# Designing a minibinder for eIF5A

A proline flanked by a tyrosine and a valine marks the binding site on the target, eukaryotic translation initiation factor 5A (eIF5A) from Branchiostoma floridae. Nothing here is measured: all structures and outcomes are computed predictions.

Target sequence: MADALYLILTLTLLRSTYGEFESTNEAGAKCTYPMQASRLRQNDHVMLKGRPCKIVEIGSVAEEKHGHSKVTIVGVDIFTGQKYEEVVPSTHICDAPHVSRKVYPVMGVSDGVLETMDDEGRLRRDWKLPEGDLGKEIQTRVDRGDVNFLVTALSACGEEKVVGTKEYNYY

Starting binder, 68 residues in three helices: SEQEEEDEAEEAAEAGLDEDELTDEQENRRIARMFRRFYRRLLGNNPAFARRLGGLVEKYADLIKKVQ

A model of the two together, with the target as the first chain:
């Protein structure tokens, strides 16, 4: 369908009826799965100090007793950027978070809140405009009518954050 | 409808994939599915308006072709 048809249809529908903004919570799903420390690799995710972290450095140190080797894990909190370090036995069972990274079209920004479209076709106001340069970029693009980008949303353990943009140049 | 069945089949095939695991074509289809669902919900809630809007869309589509 031509881009002009999408714009005309969207504007006409929004004037007569606008989409509803919804927020839903789903409960009961386990947000982590067990993972032995010796199986963790760089760029994996693991809970450190109760925070979902991306592993930026991992190494093992053999103890003088061969049955007690240790794994040193350095991770960065995927939401705050805080660095954490833990040393655990290689046989330790860690909690690994389910991490989701998905892109969504931006329909607008209102009162410092992103207006996005989810997989159900519903308009959402789930996320505040990010602070700093990323938020300024998004606001500027929305203000000038740029439709050639998506936002990247990061989710883990009930926490969500817009962490970037992705170029989208398809009709 | 046939379009709804195609959309659900595509979504099921992509279940559990993050953004970096989709091809560009799959990503484009996912975005298109979102917009189709959005418009279907709006038009389904207002069937008389949807019929009138369909006529307007055809009129503007013809006008755009003449300019291009």
């Amino acid at each position: 369908m031509a881009d002009a048809l999408y714009l005309i249809l969207t504007l006409t529908l929004l004037r007569s009826t606008y989409g509803e903004f919804e927020s839903t919570n789903e409960a009961g799903a386990k947000c982590t799965y067990p993972m032995q420390a010796s199986r963790l690799r760089q760029n994996d995710h693991v809970m450190l100090k109760g925070r979902p972290c991306k592993i930026v450095e991992i190494g093992s140190v053999a103890e003088e007793k061969h049955g007690h080797s240790k794994v040193t894990i350095v991770g960065v909190d995927i939401f705050t950027g805080q660095k954490y370090e833990e040393v655990v036995p290689s046989t330790h069972i860690c909690d690994a978070p389910h991490v989701s990274r998905k892109v969504y079209p931006v329909m607008g920004v209102s009162d410092g809140v992103l207006e996005t479209m989810d997989d159900e076709g519903r308009l959402r106001r789930d996320w505040k405009l990010p602070e700093g340069d990323l938020g300024k970029e998004i606001q500027t693009r929305v203000d000038r009518g740029d439709v050639n980008f998506l936002v990247t949303a990061l989710s883990a353990c009930g926490e969500e954050k817009v962490v970037g943009t992705k170029e989208y140049n398809y009709y | 409808s046939e379009q709804e069945e195609e959309d659900e089949a595509e979504e099921a095939a992509e279940a559990g994939l993050d953004e970096d695991e989709l091809t560009d074509e799959q990503e484009n289809r996912r975005i298109a599915r979102m917009f189709r669902r959005f418009y279907r919900r709006l038009l389904g809630n207002n069937p008389a308006f949807a019929r009138r809007l369909g006529g307007l869309v055809e009129k503007y589509a013809d006008l755009i072709k003449k300019v291009q």

That proline, target Pro105, initially lies against the binder's second helix. Each mutant is built on the running best, and every substitution is in the binder.

## 1. Ile31→Pro and Asn45→Asp

In this model, Ile31→Pro with Asn45→Asp appears to leave the binder far worse at binding. Both sit in helix 2, where Ile31 rests on target Pro105, Leu150 and Tyr168 and Asn45 has no stable partner. The mutant cannot be placed reliably. Proline plausibly disrupts the helix, though its effect is not isolated.

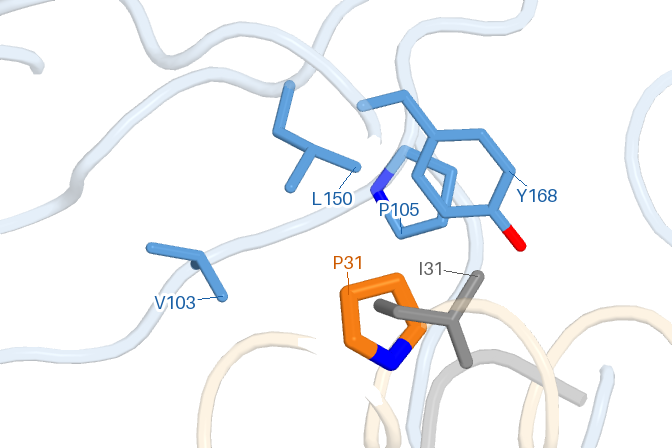
Ile31→Pro near target Pro105, Leu150 and Tyr168, with the old side chain gray, the new one orange and target residues blue. Here and below, any dashes link polar atoms that lie close in one sampled model; the text counts only contacts that most of the models share.

## 2. Arg37→Tyr and Tyr60→Val

Once Arg37→Tyr and Tyr60→Val are made, the binder is predicted to grip far more loosely. Arg37, in helix 2, hydrogen-bonds to the backbone of target Asp119 and leans on Glu120, while Tyr60, in helix 3, only grazes target Leu5. The mutant has no dependable binding arrangement, and either substitution could be responsible.

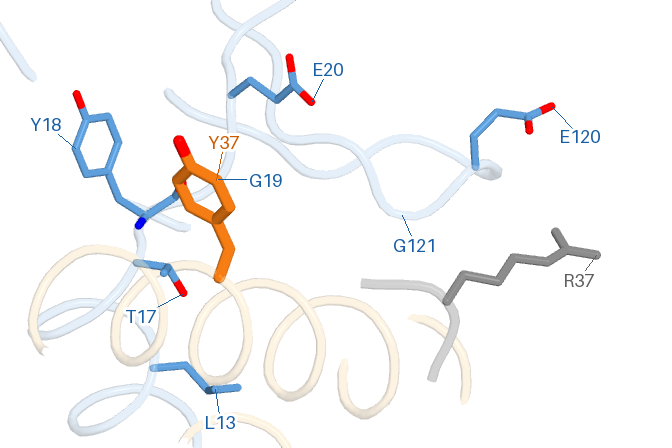
Arg37→Tyr laid onto the earlier pose, near target Glu120 and Gly121.

## 3. Phe49→Glu and Leu63→His

Here Phe49→Glu with Leu63→His raises predicted binding, and the mutant becomes the running best. In helix 3, Phe49's contact with target Leu13 disappears, and neither new side chain finds a steady partner. The binder shifts position, but the contacts do not explain the gain.

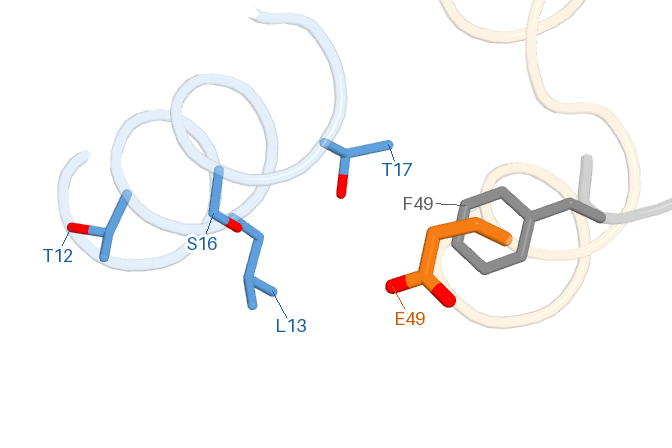
Phe49→Glu near target Thr12, Leu13, Ser16 and Thr17.

## 4. Arg37→Trp

The expected effect of Arg37→Trp is much weaker binding. Tryptophan still lies against target Glu120, but arginine's hydrogen bond to the target Asp119 backbone is lost and the binder moves. This loop seems to need a flexible hydrogen-bond donor more than aromatic bulk, which also fits the tyrosine in mutant 2.

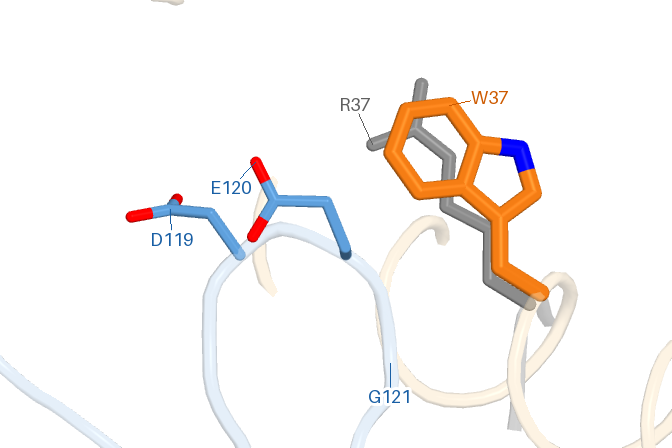
Arg37→Trp beside target Asp119, Glu120 and Gly121.

## 5. Ala32→Glu

The Ala32→Glu mutant is predicted to be about as good a binder as the running best, and is not kept. Alanine, in helix 2, only brushes target Tyr168, and glutamate makes no lasting contact, so the position seems peripheral.

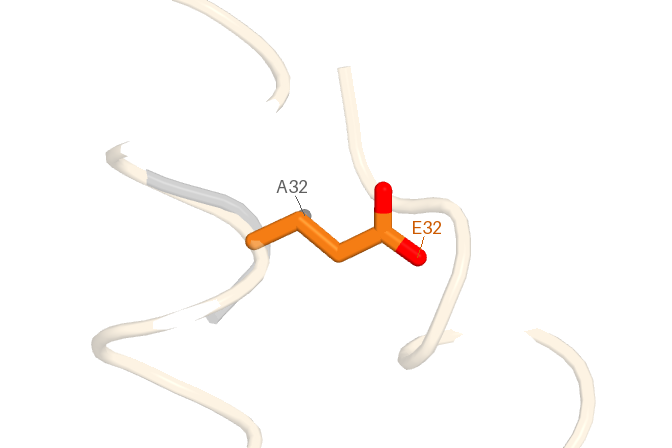
Ala32→Glu, with no target residue close enough to draw.

## 6. Leu56→Arg

The Leu56→Arg change seems to help modelled binding and is carried forward. Leucine has no steady partner, whereas arginine reaches from helix 3 to hydrogen-bond with the backbones of target Val106 and Asp146 and lies along Met107, Val142 and Val147. The binder also shifts. Arginine probably suits this spot because its long stem covers nonpolar side chains while its tip bonds to backbone oxygens.

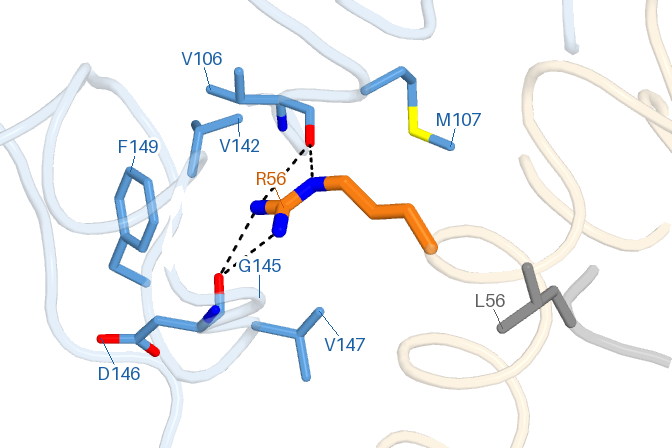
Leu56→Arg near target Val106, Met107, Asp146 and Val147, with the old binder laid onto the new pose.

## 7. Leu17→Ala and Arg30→Phe

In this model, Leu17→Ala with Arg30→Phe appears to leave binding far poorer. Arg30, in helix 2, hydrogen-bonds to the target Val103 backbone and forms a salt bridge with Asp119; phenylalanine can do neither and merely skims both. The binder's loop position 17 loses only a faint touch on target Lys102, so losing arginine is the likelier cause, though it is not tested alone.

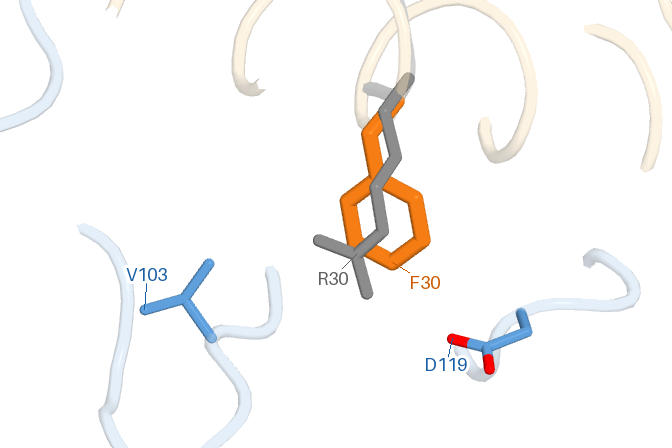
Arg30→Phe near target Val103 and Asp119, with the old binder laid onto the new pose.

## 8. Phe35→Leu and Gly44→Glu

Once Phe35→Leu and Gly44→Glu are made, the binder is expected to grip more tightly, and both are kept. In helix 2, Phe35 touches target Pro105, Met107 and Met117. Leucine retains only Met117, while binder Phe38 gains Met107. Position 44 has no steady contact before or after. A smaller residue at 35 may let its neighbors settle, or replacing glycine may stabilize the helix.

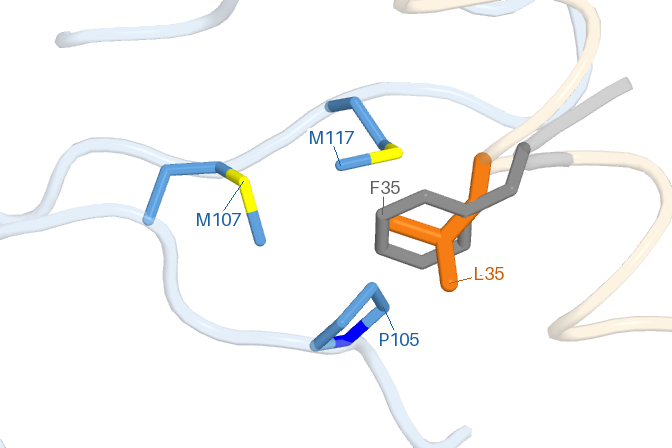
Phe35→Leu near target Pro105, Met107 and Met117, with the old binder laid onto the new pose.

## 9. Arg41→Glu and Gln68→Arg

Here Arg41→Glu with Gln68→Arg lowers predicted binding. Arg41, in helix 2, hydrogen-bonds to the target Glu120 backbone and rests on Gly121 and Arg122. Glutamate removes the like-charge pairing with Arg122 but only grazes Gly121. The binder's terminal residue 68 remains unengaged. The backbone bond and packing may therefore matter more than the repulsion.

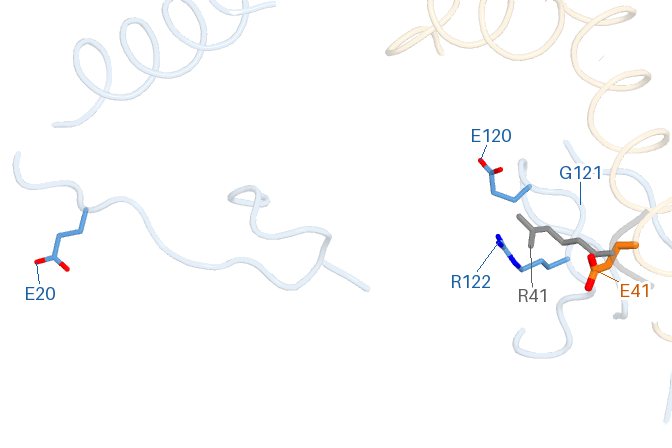
Arg41→Glu near target Glu120, Gly121 and Arg122.

## 10. Glu8→Gln and Lys59→Met

The expected effect of Glu8→Gln with Lys59→Met is weaker binding. Lys59, in helix 3, hydrogen-bonds to the target Gly145 backbone and touches Val147. Methionine keeps neither contact, and the binder shifts. Position 8, in helix 1, has no stable partner either way, which points tentatively to the loss of lysine's amino group.

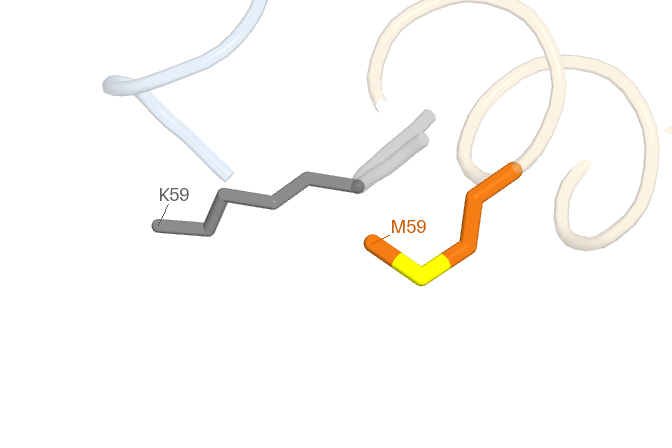
Lys59→Met, with the old binder laid onto the new pose and no target residue close enough to draw.

## 11. Gln3→Trp and Arg56→Lys

The mutant with Gln3→Trp and Arg56→Lys is predicted to be a worse binder than the running best. Position 3, in helix 1, stays unengaged. Lys56 still lies on target Met107 and Val147 but lacks arginine's backbone bonds, and binder Lys59 loses its bond to target Gly145. Positive charge alone seems insufficient without arginine's broad, branched tip.

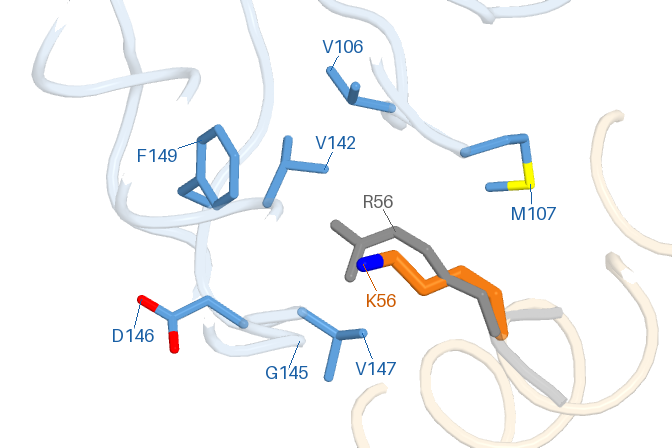
Arg56→Lys near target Val106, Met107, Asp146 and Val147.

## 12. Asp18→Asn

The Asp18→Asn change seems to do essentially nothing to modelled binding and is not kept. This binder loop residue still touches target Ser100 and bonds to the Arg101 backbone. Asparagine adds packing against Arg101 and a bond to the target Val99 backbone, so extra contacts need not bring a gain.

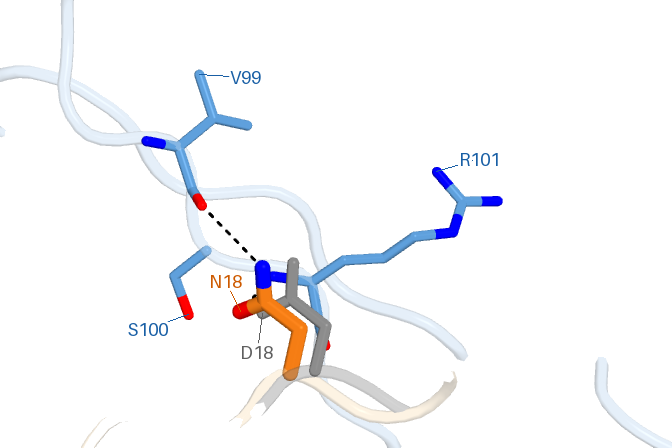
Asp18→Asn beside target Val99, Ser100 and Arg101.

## 13. Val57→Ala

In this model, Val57→Ala appears to leave the binder worse at binding. Both side chains only brush target Met107. Further along helix 3, however, Lys59 loses its bond to target Gly145 and His63 its contact with target Asn148, although other packing is gained. Valine may help position the helix.

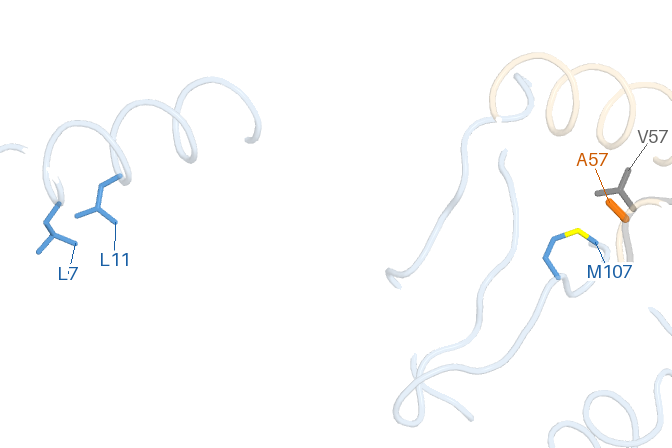
Val57→Ala near target Leu7, Leu11 and Met107.

## 14. Asp18→Asn and Arg40→Lys

Once Asp18→Asn and Arg40→Lys are made, the binder is predicted to grip about as tightly as the running best, which stays unchanged. Asn18 again adds a bond to the target Val99 backbone. Position 40, in helix 2, has no steady partner, and comparison with mutant 12 suggests that either basic residue serves.

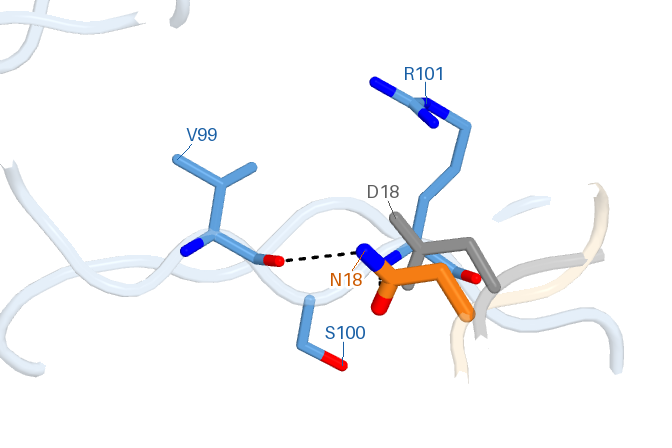
Asp18→Asn in this double mutant, beside target Val99, Ser100 and Arg101.

## 15. Glu49→Arg and Val67→Ser

Here Glu49→Arg with Val67→Ser sharply lowers predicted binding. In the running best, Glu49 forms a salt bridge with target Arg125, and arginine sets two positive charges together instead. At the other end of helix 3, Val67 covers target Tyr168 and Tyr170, while the smaller, polar serine keeps only Tyr170. The binder shifts, and both losses may contribute.

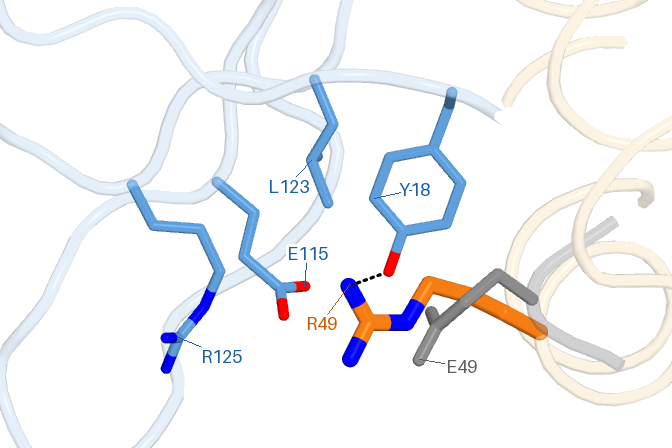
Glu49→Arg near target Glu115, Leu123 and Arg125.

## 16. Ile31→Lys and Tyr60→Phe

The expected effect of Ile31→Lys with Tyr60→Phe is far weaker binding, and no reliable complex emerges. Lysine puts a charge where Ile31 meets the nonpolar patch of target Pro105, Leu150 and Tyr168. Binder Tyr60 by now hydrogen-bonds to the backbones of target Val106 and Phe149, and phenylalanine lacks the necessary hydroxyl. Either change could explain the result.

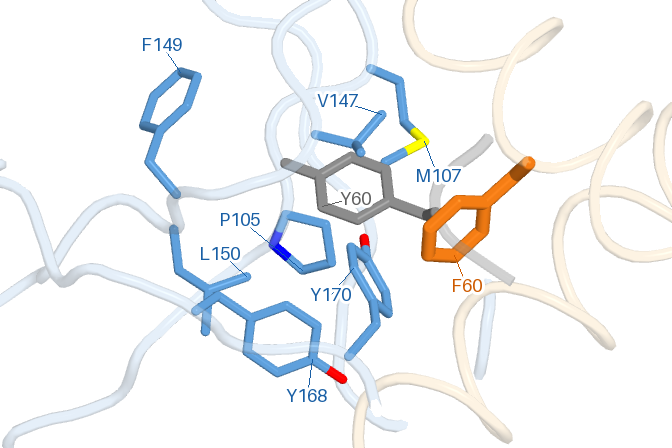
Tyr60→Phe near target Pro105, Met107, Val147 and Phe149.

## What this target wants from a binder

The overall best is mutant 8, carrying Phe35→Leu, Gly44→Glu, Phe49→Glu, Leu56→Arg and Leu63→His. It is predicted to bind far better than the start, with a confidently modelled interface.

Final sequence: SEQEEEDEAEEAAEAGLDEDELTDEQENRRIARMLRRFYRRLLENNPAEARRLGGRVEKYADHIKKVQ

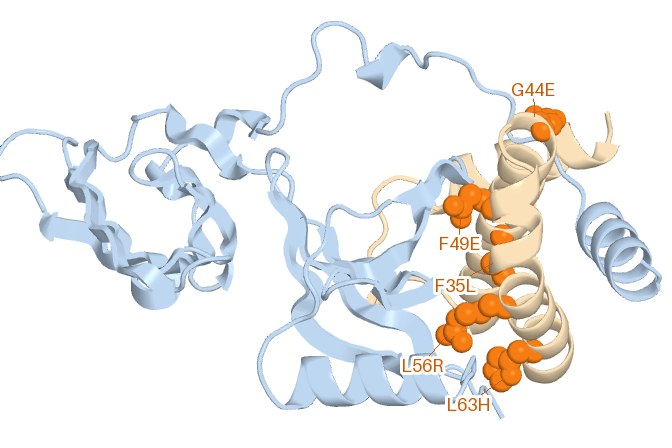
The final complex, with the target pale blue, the binder pale orange and side chains that differ from the start as orange spheres.

The predictions favor a nonpolar center, with binder Ile31, Met34, Leu35, Phe38 and Tyr60 covering the surface around target Pro105, Met107 and Met117. Binder Val67 extends this to target Tyr168 and Tyr170, and binder Val57 seems to give indirect support.

Around that center, they favor long hydrogen-bond donors that reach the target backbone: binder Arg30, Arg37, Arg41, Arg56 and Lys59. Single substitutions support Arg37 and Arg56, while the others rest on paired changes. An acidic residue at binder position 49 complements target Arg125, and binder positions 18, 32 and 40 tolerate the substitutions tried.

The predictions argue against proline or lysine at binder position 31, aromatic rings at 30 or 37, lysine at 56, alanine at 57 and a positive charge at 49.